Target, a DUF1993 domain-containing protein from Halomonas: MTVQDTLVHYLERLTALMEKIERHDTARHGILQASLAPDMFPLHTQARIAANFALRACCRLARVPEVCFDAGDDRDDGEVNRYASVREQLDRSREFILALSIPRDPGDSPLGEDTAGHAVISLPMDEYVQAFALPNFFFHLSMVYAIARAEGVPLGKEDFDGYHRYPPGFSFLQ

Starting design, an 88-residue minibinder: SKRPIKVRVRDPKGEYFYIVFTEEDLEEGIEGLEEAVAEAEDEDEDVRRMAALAEYLKEALREGADVVPIDERAAYLLMAALQAYRHK

The site centres on the target loop from R63 to F69. The binder's second strand runs alongside it, with Y18 and V20 pairing backbone to backbone with target C68 and E66, and F17 resting against target V67, F69 and R92. Binder I19, F21, D25, M79 and L82 gather around target P65. From the binder's third helix, Q83 hydrogen-bonds to the target backbone at A62 and S101, and R86 does so at R63. Binder K2 and D11 form salt bridges with target E113 and R92, respectively.

All structures and binding outcomes here are computed, and none has been measured. Each mutant is made from, and ranked against, the best design so far, called the baseline.

After E15R, the interface is predicted to be more stable. On the binder's second strand, E15 only grazes target R92, whereas the arginine lies against target E88 and forms a salt bridge with it. That pairing seems to outweigh the cost of bringing a positive charge near R92. E15R joins the baseline.

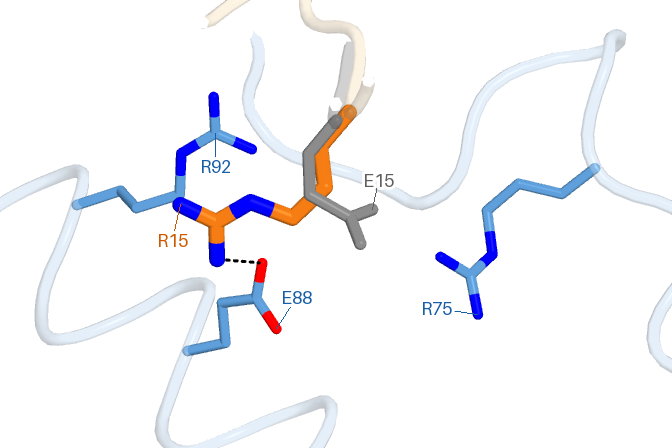
E15R near target R75, E88 and R92, with the old side chain in gray, the new one in orange and target residues in blue. Throughout, dashed lines are the polar contacts of just the one model drawn; the text follows the consensus of the predictions, so the two can differ.

Mutant R86M has greatly diminished predicted binding. R86, on the binder's third helix, lies along target R63 and hydrogen-bonds with it through both side chain and backbone. Methionine cannot donate a side-chain hydrogen bond and keeps no lasting contact with the target. Binder F17 and I19 also leave target V67, and binder D25 leaves target P65, suggesting that R86 helps seat the whole loop. The baseline keeps R86.

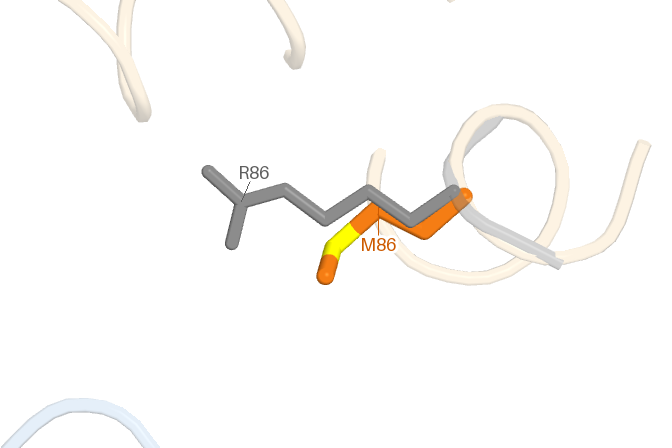
R86M, with the old binder overlaid on the new pose and no target residue near enough to draw.

For H87F, predicted affinity is much higher than the baseline's. The histidine on the third helix touches only target P103, while phenylalanine also reaches A62, R63 and P106. A larger, nonpolar ring plausibly suits this proline-lined patch. Binder Q83 trades target V64 for P103, binder R15 fits less closely against target E88, and the salt bridge from binder D11 to target R92 drops out. The baseline becomes E15R+H87F.

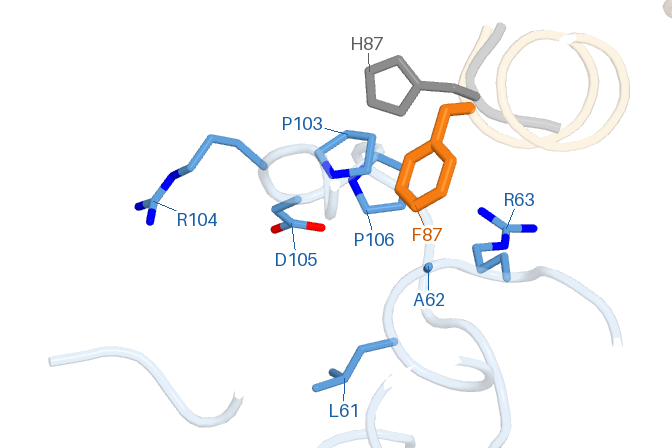
H87F among target L61, A62, R63, P103, R104, D105 and P106.

Due to D25W, the modelled interaction is severely undermined. D25, on the binder's first helix, touches target P65, and tryptophan spreads over R63 and V64 as well. However, binder Q83 loses its hydrogen bonds to target A62 and S101 and its contact with P103. The bulky ring may gain its extra surface by nudging the third helix out of position. D25 stays.

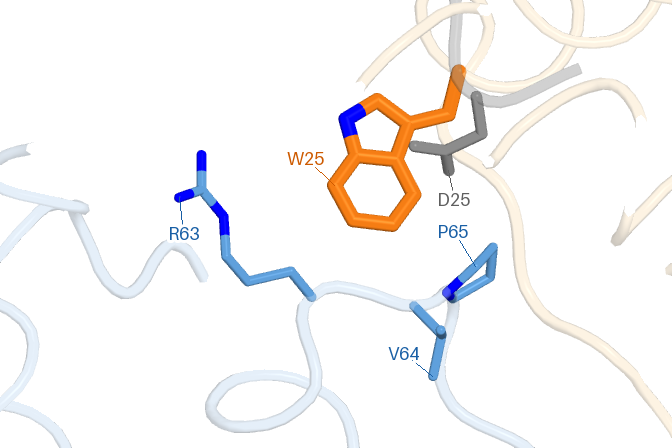
D25W beside target R63, V64 and P65.

F17Y brings essentially no change from the baseline in predicted binding. Either ring on the second strand sits against target V67, F69 and R92, so the added hydroxyl appears to be tolerated without contributing much. Binder D11 regains its salt bridge with target R92, to no clear benefit. The substitution is not carried forward.

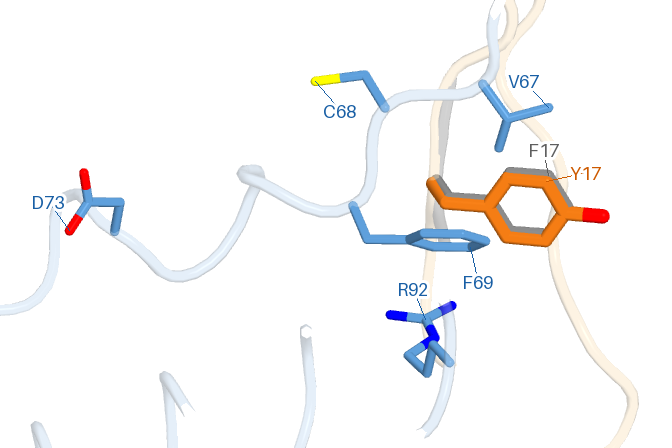
F17Y with target V67, C68, F69, D73 and R92.

The thing to know about Q83H is that it is predicted to weaken the interaction sharply. The glutamine on the third helix bridges the target backbone at A62 and S101 and touches P103, while histidine finds no stable partner. Its shorter, stiffer side chain probably cannot put polar atoms where the amide does. Nearby, binder R86 loses part of its hold on target R63. The baseline keeps Q83.

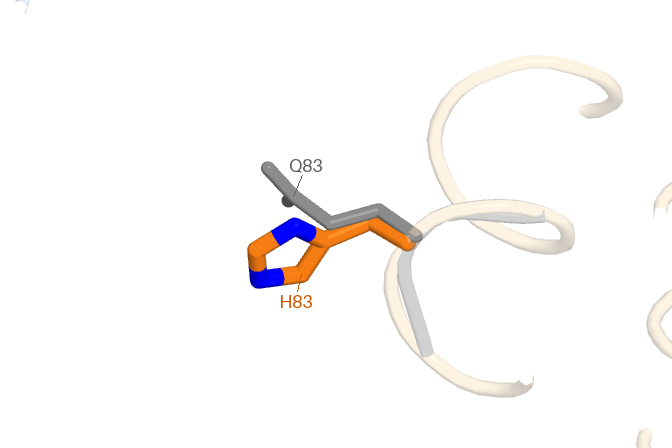
Q83H, with the old binder superimposed on the new pose and no target residue within drawing range.

After L82W, the modelled interface is about as stable as before. The leucine on the third helix touches target P65, and tryptophan adds V64. Elsewhere, binder K2, Y18 and V20 gain contact with target V120, C68 and E66, but binder R15 loses its salt bridge, and binder F17 and I19 part from target R92 and V67, respectively. These gains and losses may cancel. L82 stays.

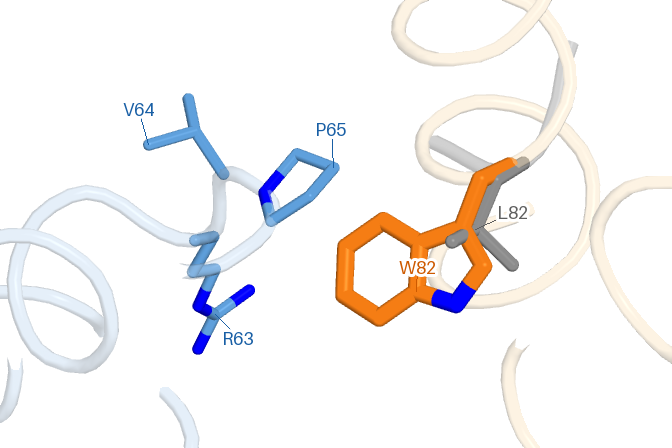
L82W by target R63, V64 and P65, with the old binder overlaid on the new pose.

In mutant L82F, predicted binding is greatly diminished. Like leucine, phenylalanine touches only target P65, while on the strand binder F17 loses target V67 and R92, and binder I19 loses V67. Size alone is no explanation, since the larger tryptophan is tolerated. Possibly both rings disturb the strand and only tryptophan compensates enough, though the contacts do not settle this. The baseline is unchanged.

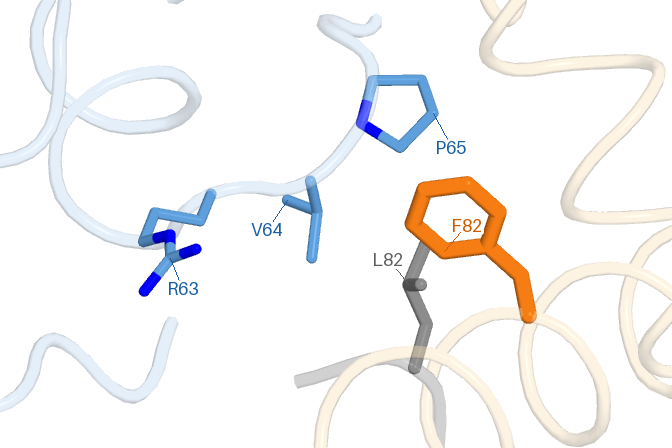
L82F next to target R63, V64 and P65.

Variant Q83K has far lower predicted affinity than the baseline. Lysine leans on target V64 and makes neither of glutamine's hydrogen bonds to A62 and S101. Binder R86 loosens from target R63, and binder F87 loses target A62. A long polar side chain is apparently no substitute for the amide, which can both donate and accept hydrogen bonds. Q83 is retained.

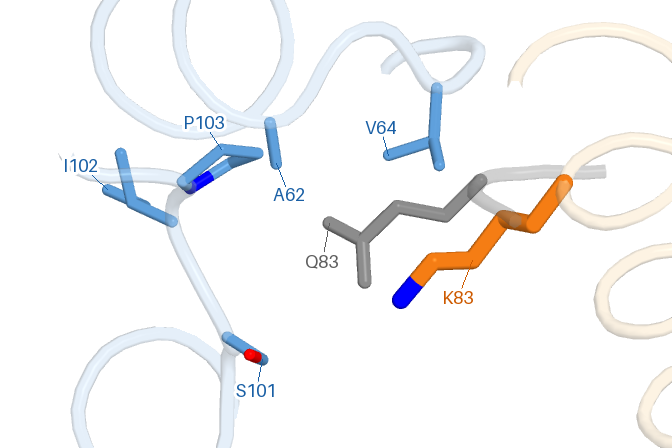
Q83K with target A62, V64, S101, I102 and P103.

With F17W, the predicted interaction is essentially undisturbed. Tryptophan keeps the contacts with target V67, F69 and R92 and extends to F96. Binder D11 recovers its salt bridge, while binder M79 slips off target P65. Taken with F17Y, this suggests room for various aromatic rings but little reward for a bigger one. F17 stays.

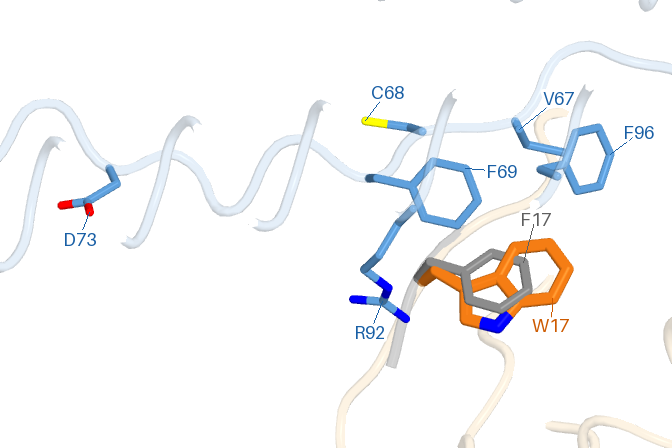
F17W among target V67, C68, F69, D73, R92 and F96.

K2R amounts to no real change from the baseline in computed binding. In the baseline, this lysine in the binder's N-terminal loop only brushes target E113, and arginine makes no persistent contact. Binder F17 also loses touch with target R92. There seems to be little at stake in the choice between these positive residues, and K2 is kept.

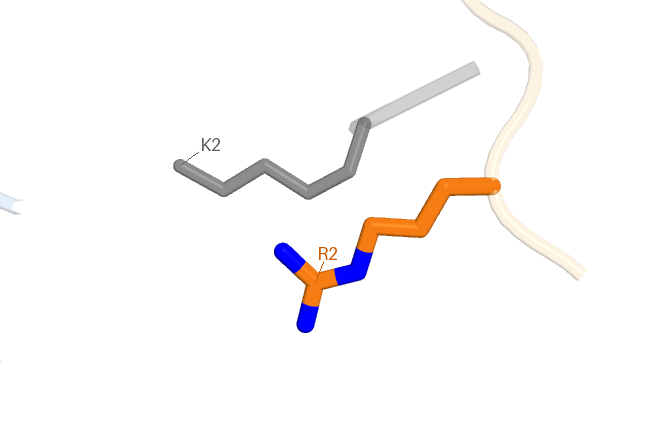
K2R, with the old binder laid over the new pose and no target residue close enough to show.

The main point about Q83I is that it weakens the predicted interaction. Isoleucine rests against target V64, but its hydrocarbon side chain cannot hydrogen-bond to the backbone at A62 or S101. As with lysine, binder R86 gives up part of its grip on target R63, and binder F87 leaves target A62. Nonpolar contact does not appear to repay those losses, and the baseline stands.

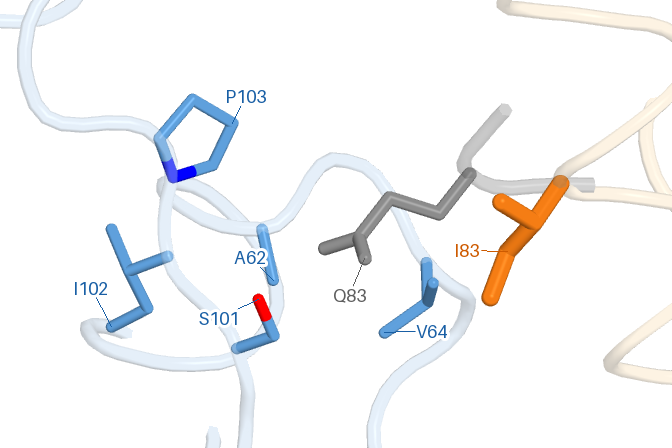
Q83I near target A62, V64, S101, I102 and P103.

After Q83M, the interface is expected to be far less stable. Methionine is close to glutamine in length, yet it too settles on target V64 without the bonds to A62 and S101. The backbone of binder R86 loses its hydrogen bond to target R63, and binder F17 and I19 lose some contact as well. This points to the amide, more than reach, as what matters here. Q83 remains.

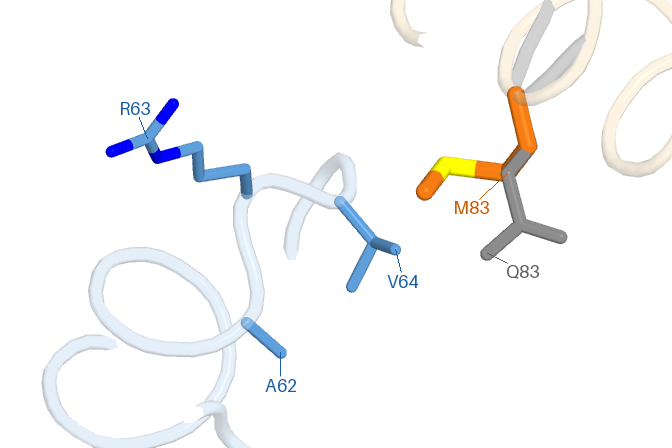
Q83M by target A62, R63 and V64, with the old binder superimposed on the new pose.

Mutant V20N shows enhanced predicted binding. The valine on the second strand meets target E66 through a backbone-to-backbone hydrogen bond. Asparagine preserves that bond, lies against E66 and adds a hydrogen bond from its side chain, plausibly because an amide suits an acidic neighbour better than valine's methyl groups do. The salt bridge from binder D11 to target R92 returns, but it also does so in mutants that fare no better or worse. V20N joins the baseline.

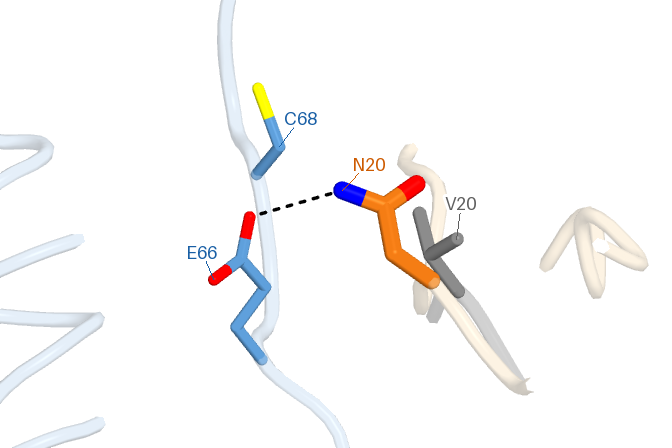
V20N beside target E66 and C68.

For Y16I, predicted affinity is similar to the baseline's. The backbone of Y16, on the binder's second strand, hydrogen-bonds to target R92, whereas isoleucine only skims that residue. The bond seems to contribute little, perhaps because other binder residues also engage R92. Y16 stays.

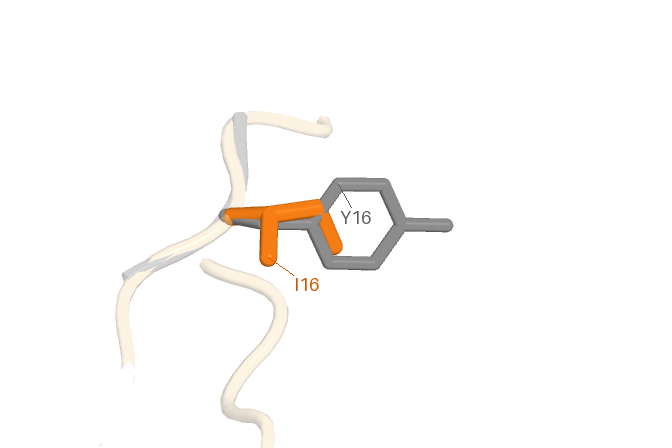
Y16I, with no target residue near enough to draw.

Due to F87R, the modelled interaction is undermined. Phenylalanine on the third helix spans target A62, R63, P103 and P106, while arginine touches only P103, as the original histidine does. A flexible, charged side chain probably covers this patch less well than a nonpolar ring. The baseline keeps F87.

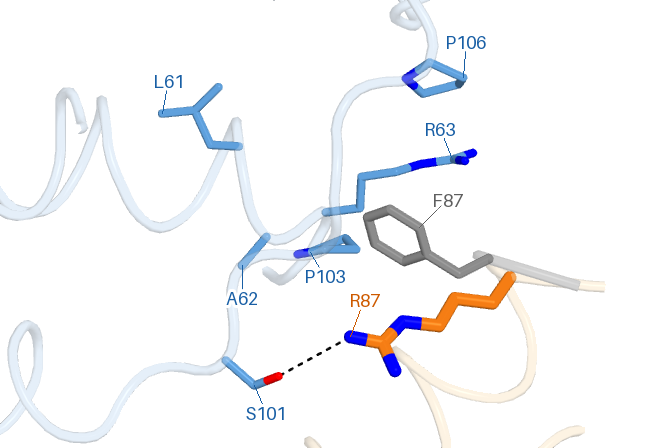
F87R among target L61, A62, R63, S101, P103 and P106.

The top-ranked design of the series is E15R+V20N+H87F. Its interface is modelled with confidence, and its predicted binding is far better than the starting design's.

Final sequence: SKRPIKVRVRDPKGRYFYINFTEEDLEEGIEGLEEAVAEAEDEDEDVRRMAALAEYLKEALREGADVVPIDERAAYLLMAALQAYRFK

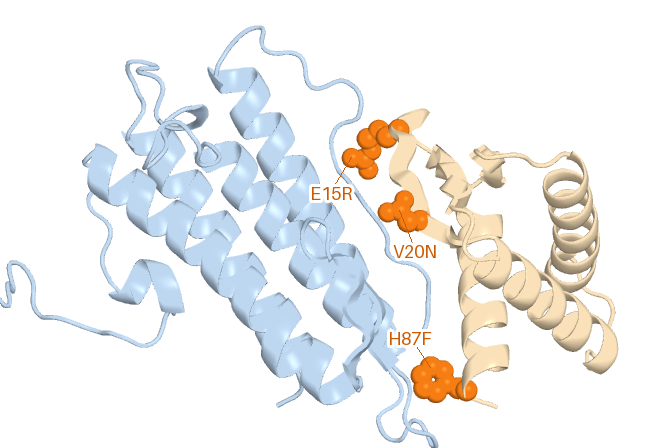
The whole final complex, with the target in pale blue, the binder in pale orange and the side chains changed by E15R+V20N+H87F as orange spheres.

Against this target, the predictions favor a binder that pairs a strand with the target backbone at E66 and C68, surrounds target P65, and uses a helix to bridge target A62 and R63 to the stretch from S101 to P106. On that helix they favor glutamine at binder position 83 and arginine at 86, both hydrogen-bonding to the target backbone, and a nonpolar aromatic ring at 87 against the target's prolines. On the strand they favor a positive side chain at 15 for target E88, an amide at 20 for target E66, and an aromatic at 17, where phenylalanine, tyrosine and tryptophan serve about equally. Binder positions 2 and 16 tolerate the substitutions tried.

The predictions argue against replacing binder Q83 with histidine, lysine, isoleucine or methionine, replacing R86 with methionine, or putting histidine or arginine at 87. Extra bulk around target P65 goes unrewarded: tryptophan at binder position 25 and phenylalanine at 82 are costly, and tryptophan at 82 only breaks even. In these models, added contact surface is a poor trade for well-placed hydrogen bonds to the target backbone.